Designing a minibinder for the UPF0178 protein AF331_02030

The starting design is an 87-residue minibinder set against AF331_02030, a UPF0178 protein from Bacillaceae.

Target: MVRYDPYHPCVFVDADACPVKEEISRISRRYGFGVVFVASHAHRKSEPEAGEWIYVDSSKESADLYIMNHVRSSDVLVTQDIGLASLVLPKHVYALSPRGKAYKEETIATALDYRYLAAKERRKGKYGKGPKAFTQSDRETFSANFENLLSQIAGD

Starting binder: ENLEEILGRIVGVKDIKEGKDGKIKARVLYIKDGKIKEREVIFENKEELKKRLKEARKRLKKMKLDPEFIKIADKVMRILLKLLDQQ

Computed backbone of the complex, before any changes:
């Protein structure tokens, strides 16, 4: 359970498929943010990254509902799920992908446009199948963008 | 233009707000002419909105749209339905 006041926002993590949990934990601690990792019981680890761990039943909806019920204005959400990101933006939550891309209202509107999604699918087909492997460069991009975001929210 | 046509092509809803009279104001996302359009719609109550979202999810799966878009839109509406049930 997230325990914060309005002057102490938290970082929520959609943790089951997040490759940058260690970076999130380390950078969040540096900037004084509490971290809440939301995961299914199936992904419980013996030595998880530092932060509060909330385990929900294995339904994907359970993690989404927990996050939606607990995020507040000025919190940060890290997720690869554009649907969940689209749900939190109206609550004035900052949403960031594990690759470091910020979700914004205009970007989500474009991504929900069926022509944009169709073009995205064709581009994947042109350059190969499936998502690209997560690289050290992706990790560095996420860390830089995440740190910048937390610095701005904290007011440095 | 016609409200029934809009409600028959819903792919999402955002900015849901309850008005003074218990009516529900929301921005409805719908498909027309190969584009996603938005329109503000006033629903009589939460139950009407829930009913329309349930109907929209059923129709969405039969639409000739990108499968990834269908998956995203369906998930968003499913989560909204569960949130409305909590209120």
């Amino acid at each position: 359970m997230v325990r914060y006041d309005p002057y102490h926002p938290c970082v929520f993590v959609d943790a089951d498929a997040c490759p940058v949990k260690e970076e999130i934990s380390r950078i969040s601690r540096r900037y004084g943010f509490g971290v809440v990792f939301v995961a299914s019981h199936a992904h419980r680890k013996s030595e998880p990254e530092a932060g509060e761990w909330i385990y929900v039943d294995s339904s994907k909806e359970s993690a989404d509902l927990y996050i939606m019920n607990h995020v507040r204005s000025s919190d940060v959400l890290v997720t690869q799920d554009i649907g969940l990101a689209s749900l939190v933006l109206p609550k004035h939550v900052y949403a960031l992908s594990p690759r470091g891309k910020a979700y914004k209202e205009e970007t989500i509107a474009t991504a929900l446009d069926y022509r944009y999604l169709a073009a995205k699918e064709r581009r994947k087909g042109k350059y190969g199948k499936g998502p690209k492997a997560f690289t050290q460069s992706d990790r560095e991009t996420f860390s830089a963008n995440f740190e910048n975001l937390l610095s701005q929210i904290a007011g440095d | 233009e016609n409200l029934e046509e809009i409600l028959g092509r819903i792919v999402g809803v955002k900015d849901i707000k309850e008005g003074k009279d218990g009516k529900i104001k929301a921005r409805v996302l719908y498909i027309k002419d190969g584009k996603i359009k938005e329109r503000e719609v006033i629903f009589e109550n939460k139950e009407e909105l829930k009913k329309r979202l349930k109907e929209a999810r059923k129709r969405l799966k039969k639409m000739k749209l990108d499968p990834e878009f269908i998956k995203i839109a369906d998930k968003v509406m499913r989560i909204l339905l569960k949130l409305l049930d909590q209120q």

Each reported effect rests on a model of the complex, so structures and outcomes alike are computed, not measured.

The binder lays its third helix along the target. Its Phe69, Ile72, Val76, Ile79, Leu80 and Leu83 cover a nonpolar surface that includes target Leu65, Met68, Ile82, Leu87 and Leu112. Binder Lys75 forms salt bridges with target Asp64 and Asp81, as binder Arg78 and Lys82 do with target Glu61. This design is the first running best, and each variant is built on and compared with the running best.

Design 1. Do isoleucine 79 to tryptophan and leucine 83 to valine leave binding unchanged? Prediction: no, it drops sharply. Binder Ile79 sits against target Glu61, Asp64, Leu65 and Leu87, with binder Leu83 against target Leu65 and Met68. The variant cannot be placed reliably. Tryptophan may crowd its site, or valine may fall short.

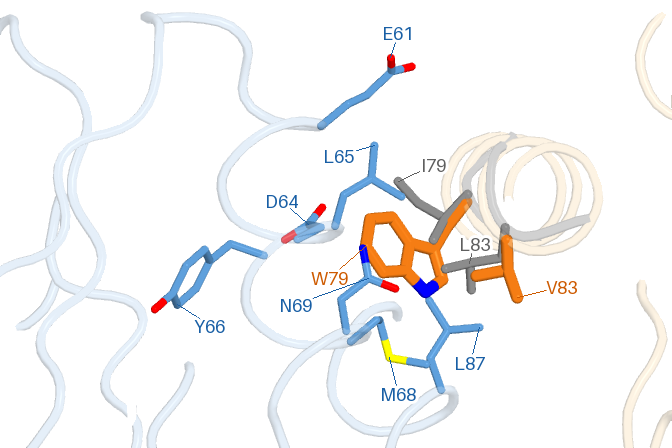
Isoleucine 79 to tryptophan and leucine 83 to valine, overlaid on the earlier pose near target Leu65, Met68 and Leu87, with old side chains gray, new ones orange and target residues blue. Only one of the repeated predictions is pictured each time, with dashes for its possible hydrogen bonds; the discussion ignores those that don't recur across predictions.

Design 2. With arginine 78 to serine, leucine 80 to isoleucine and leucine 83 to methionine, does the binder hold on as well? Prediction: no, far less well. No trustworthy pose emerges. Serine cannot replace the salt bridge to target Glu61, and the other edits reshape side chains lying on target Leu87, Leu65 and Met68.

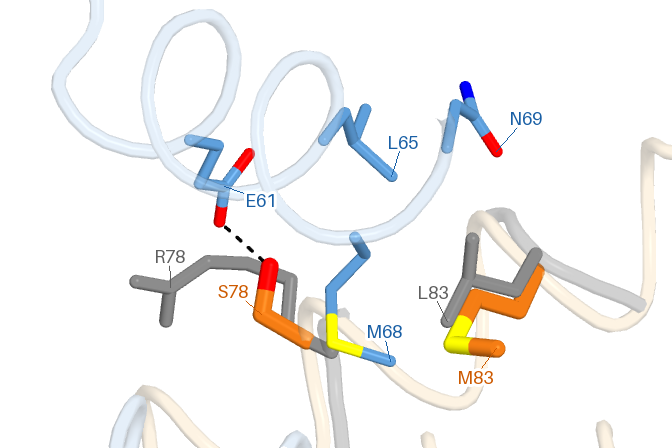
Leucine 83 to methionine and arginine 78 to serine, with target Glu61, Leu65 and Met68.

Design 3. What affinity change is expected from phenylalanine 69 to leucine, arginine 78 to valine and isoleucine 79 to serine? Prediction: a large decrease. The binder's position becomes uncertain. Plausibly, it misses the ring against target Leu112 and Leu117, the charge facing target Glu61, or the nonpolar bulk between target Leu65 and Leu87.

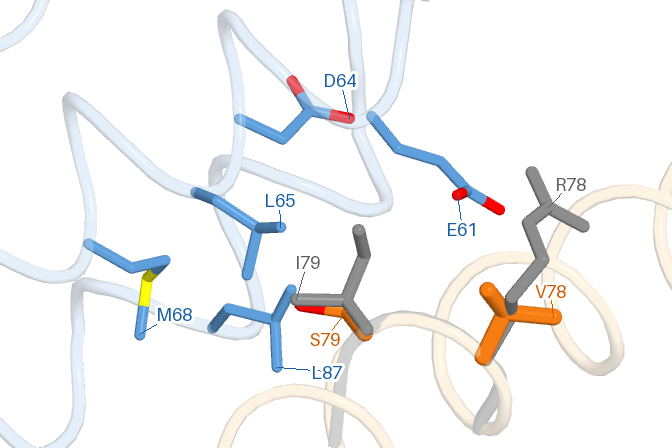
Isoleucine 79 to serine and arginine 78 to valine, overlaid on the earlier pose near target Glu61, Leu65 and Leu87.

Design 4. How do lysine 14 to histidine, leucine 80 to isoleucine and glutamine 86 to phenylalanine alter recognition? Prediction: it worsens greatly. Binder Lys14 only grazes target Glu105, Leu80 rests on target Leu87, and Gln86 makes a hydrogen bond to target Asn69 that a phenylalanine side chain cannot. With no dependable new pose, the cause stays open.

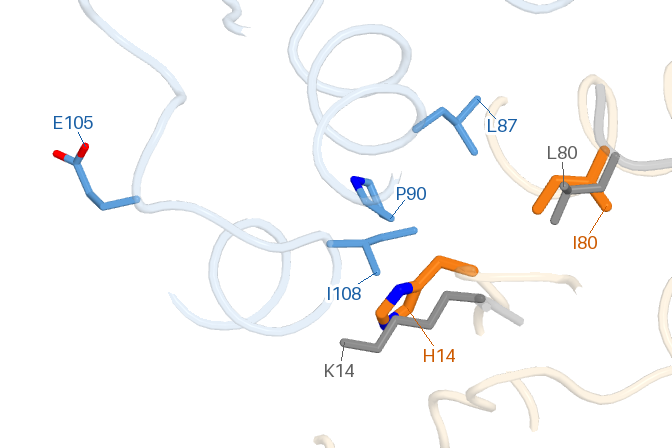
Lysine 14 to histidine and leucine 80 to isoleucine, with target Leu87, Pro90 and Glu105.

Design 5. For binding, are glycine 34 to phenylalanine, isoleucine 36 to tryptophan and isoleucine 72 to asparagine an upgrade or a downgrade? Prediction: a steep downgrade. The model finds no convincing arrangement. Two large rings may not fit near target Leu112 and Asp113, while polar asparagine may suit target Ile82 and Leu112 poorly.

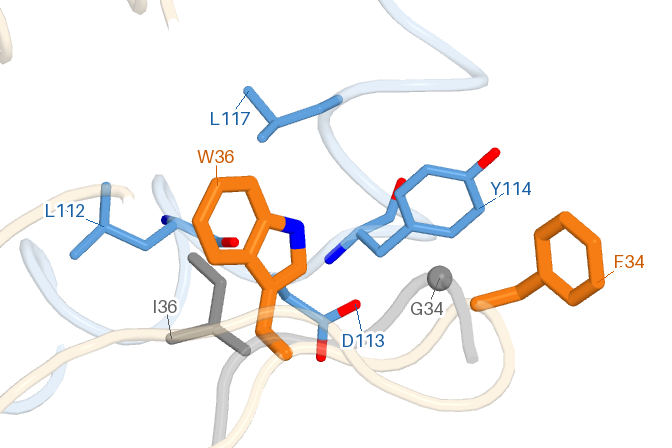
Isoleucine 36 to tryptophan and glycine 34 to phenylalanine, with target Leu112, Asp113 and Tyr114.

Design 6. How do glycine 8 to lysine, lysine 14 to proline and leucine 80 to glutamine look for binding? Prediction: promising, as binding improves. Binder position 8 stays clear of the target, Pro14 brushes target Ser86, Leu87 and Pro90, and Gln80 keeps the contact with target Leu87. The pose shifts: binder Glu68 gains a salt bridge to target Arg115, while binder Leu65 and Asp66 leave target Tyr114 and Leu117, and Asp66 escapes the like charge of target Glu121. That relief may help, though no edit can be singled out. This becomes the running best.

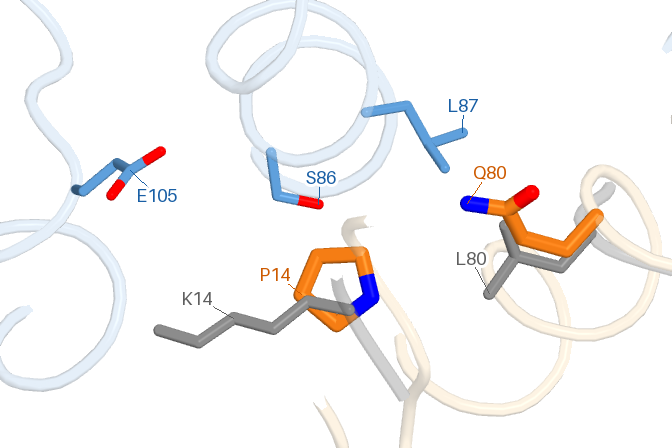
Lysine 14 to proline and leucine 80 to glutamine, with target Ser86, Leu87 and Glu105.

Design 7. Do arginine 78 to histidine and leucine 83 to alanine leave binding unchanged? Prediction: no, it falls a long way. The variant has no reliable placement. Mostly neutral histidine is probably a weak partner for target Glu61, and alanine offers little to target Leu65 and Met68.

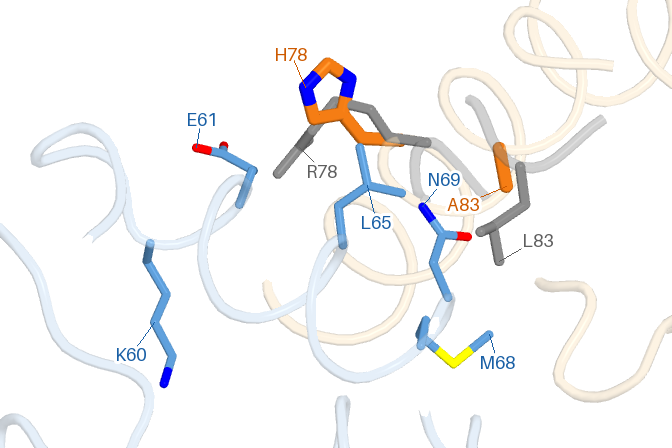
Leucine 83 to alanine and arginine 78 to histidine, with target Glu61, Leu65 and Met68.

Design 8. After glutamate 68 to serine and leucine 83 to phenylalanine, is the hold as good? Prediction: no, it is much weaker. Binder Ser68 touches target Glu121 but loses the salt bridge to target Arg115. Binder Phe83 still meets target Leu65 and Met68 and also reaches Asn69, so wider contact does not guarantee a better design.

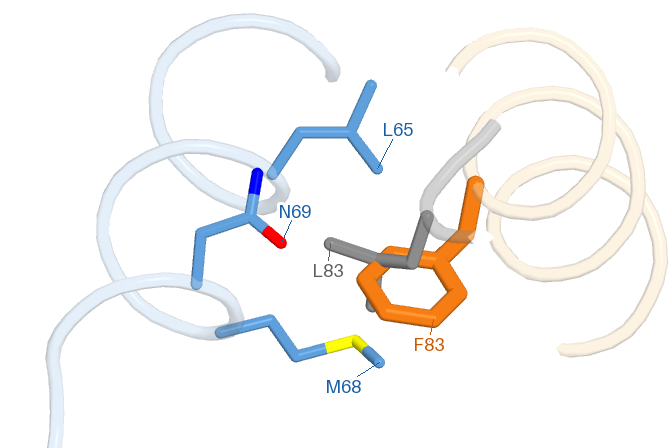
Leucine 83 to phenylalanine, with target Leu65, Met68 and Asn69.

Design 9. What should glycine 12 to methionine, isoleucine 16 to valine and lysine 71 to aspartate do to affinity? Prediction: an increase. Binder Met12 reaches from a loop to target Leu112, where glycine made no lasting contact. Positions 16 and 71 stay off the target, so this nonpolar contact is the likeliest explanation. All three edits enter the running best.

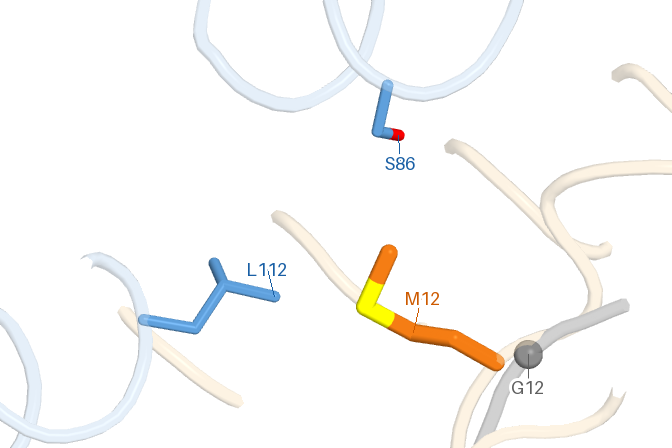
Glycine 12 to methionine, with target Ser86 and Leu112.

Design 10. How do arginine 78 to glutamine, isoleucine 79 to threonine and glutamine 80 to methionine affect recognition? Prediction: it becomes much worse. Binder Gln78 lets go of target Glu61. Smaller, more polar Thr79 keeps target Leu87 but loses Glu61, Asp64 and Leu65, and binder Met80 only skims target Leu87. The helix appears to lose much of its footing.

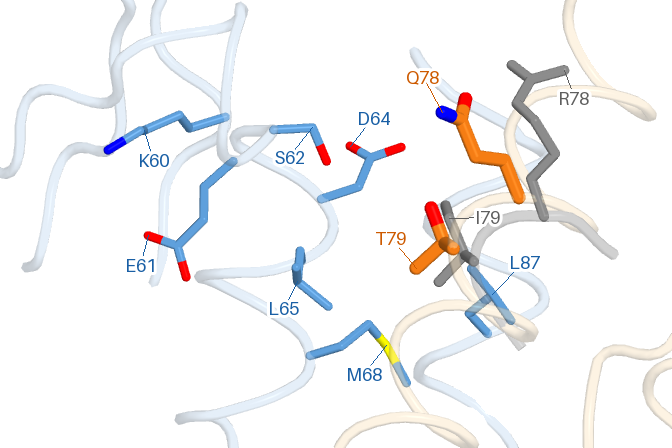
Isoleucine 79 to threonine and arginine 78 to glutamine, with target Glu61, Asp64, Leu65 and Leu87.

Design 11. Do lysine 75 to leucine and isoleucine 79 to asparagine upgrade or downgrade binding? Prediction: a major downgrade. No credible pose remains. The chemistry looks mismatched twice: leucine replaces the positive charge between target Asp64 and Asp81, and an amide replaces the hydrocarbon against target Leu65 and Leu87.

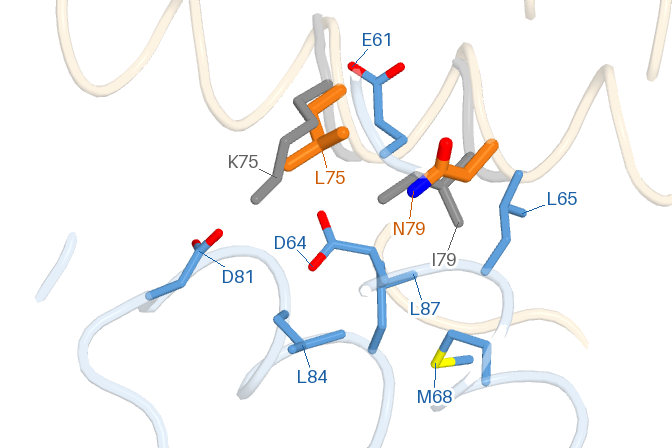
Lysine 75 to leucine and isoleucine 79 to asparagine, overlaid on the earlier pose near target Asp64, Asp81 and Leu87.

Design 12. What is the binding outlook for aspartate 66 to arginine and glutamine 80 to glutamate? Prediction: poor, with a large deterioration. Binder position 66 trades target Ala119 for Glu121 and Tyr127, and binder Leu65 picks up target Leu117. Binder Glu80 stays on target Leu87, where a charge may be costly to bury.

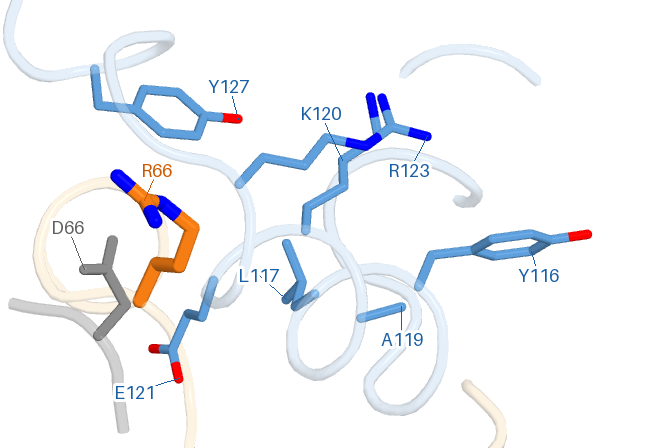
Aspartate 66 to arginine, with target Ala119, Glu121 and Tyr127.

Design 13. Is binding unchanged by methionine 12 to glutamate and leucine 65 to methionine? Prediction: no, it goes down steeply. Binder Glu12 hydrogen-bonds to target Ser86 but abandons Leu112. Binder Met65 only brushes target Tyr116 and Arg123, whereas leucine lay against Tyr116. The lost nonpolar contacts may outweigh the new bond.

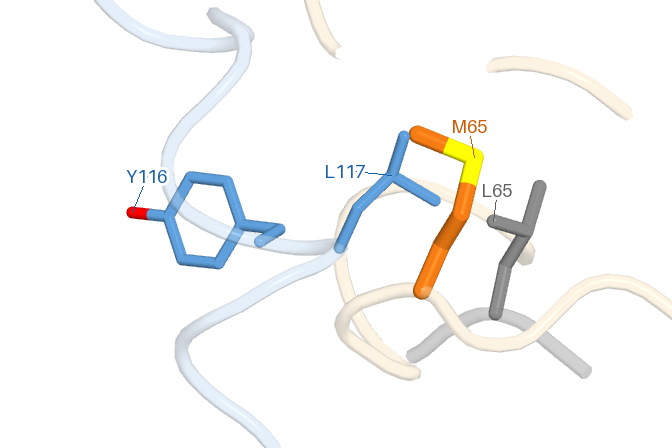
Leucine 65 to methionine, with target Tyr116 and Leu117.

Design 14. With methionine 12 to tryptophan and glutamine 86 to serine, does the binder hold on as well? Prediction: yes, and even better. Binder Trp12 keeps target Leu112, spreads over Ile82, Gly83 and Ser86, and hydrogen-bonds to that serine. The binder's own position 86 gives up its bond to target Asn69, so the broad ring probably drives the gain. This is the new running best.

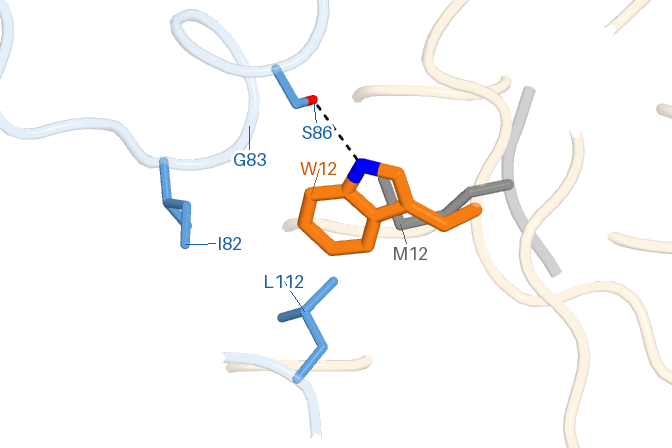
Methionine 12 to tryptophan, with target Ile82, Gly83, Ser86 and Leu112.

Design 15. What affinity change is expected from glutamate 68 to glutamine and glutamine 80 to histidine? Prediction: a decrease. Binder position 68 has no steady partner before or after, and His80 stays on target Leu87. Binder Ile72 gains target Ile82, but Trp12 loses that contact and its hydrogen bond, and Pro14 leaves target Ser86. The cost may therefore be indirect.

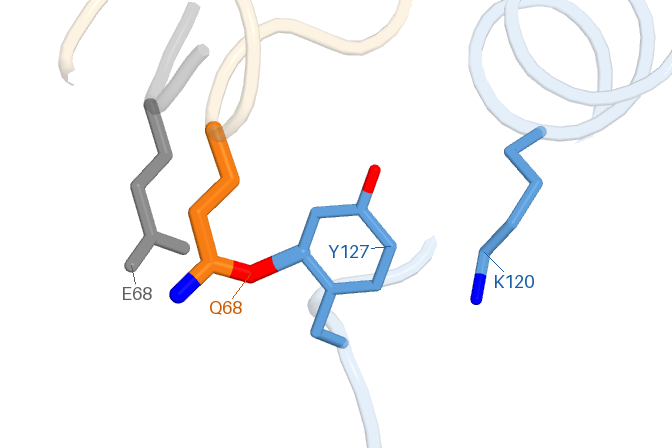
Glutamate 68 to glutamine, with target Lys120 and Tyr127.

Design 16. How do aspartate 66 to isoleucine, proline 67 to leucine and isoleucine 72 to leucine alter recognition? Prediction: it worsens greatly. Binder Ile66 gains target Ala119 and Arg122, position 67 stays free, and position 72 still only grazes the area around target Gly83. These contacts do not explain the loss.

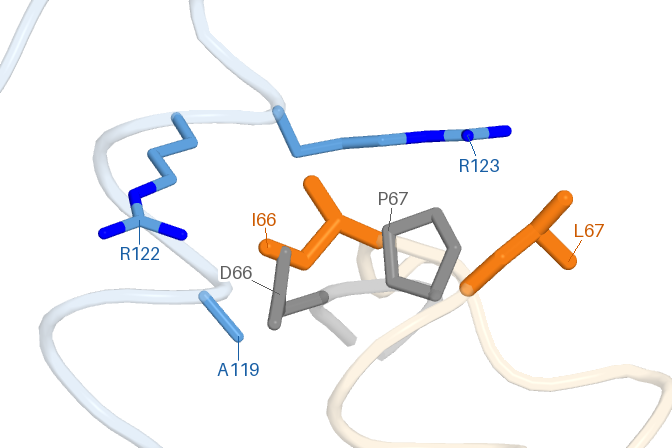
Aspartate 66 to isoleucine and proline 67 to leucine, with the old binder overlaid on the new pose near target Ala119, Arg122 and Arg123.

Design 14 is the overall best, predicted to bind far better than the start through a confidently modelled interface. It carries forward Lys8, Trp12, Pro14, Val16, Asp71, Gln80 and Ser86.

Final binder: ENLEEILKRIVWVPDVKEGKDGKIKARVLYIKDGKIKEREVIFENKEELKKRLKEARKRLKKMKLDPEFIDIADKVMRIQLKLLDSQ

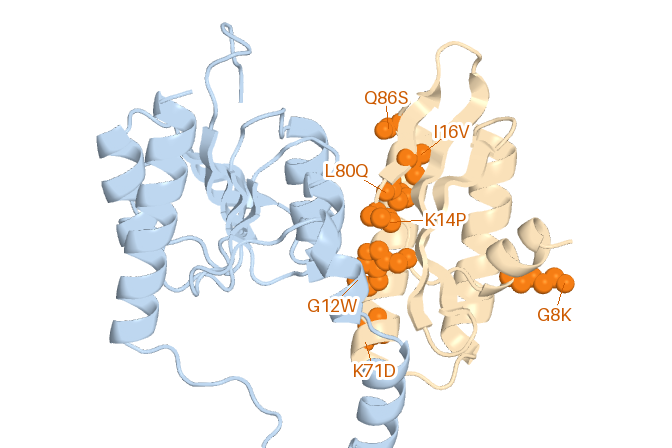
The final complex, with the target pale blue, the binder pale orange and side chains that differ from the start as orange spheres.

What does this target want? The predictions favor a helix with nonpolar Val76, Ile79 and Leu83 across target Leu65, Met68 and Leu87, bordered by positive Lys75, Arg78 and Lys82 facing target Glu61, Asp64 and Asp81. They also favor covering target Leu112 with binder Phe69, Ile36 and a large, mostly nonpolar residue at position 12, ideally tryptophan, which can also bond to target Ser86. At binder position 80, glutamine fits the favored designs.

The predictions argue against removing the charge at binder position 75 or 78, replacing Ile79 or Leu83, or putting glutamate at 12 or 80. Every edit came with others, so these cautions reflect patterns across designs, not isolated effects.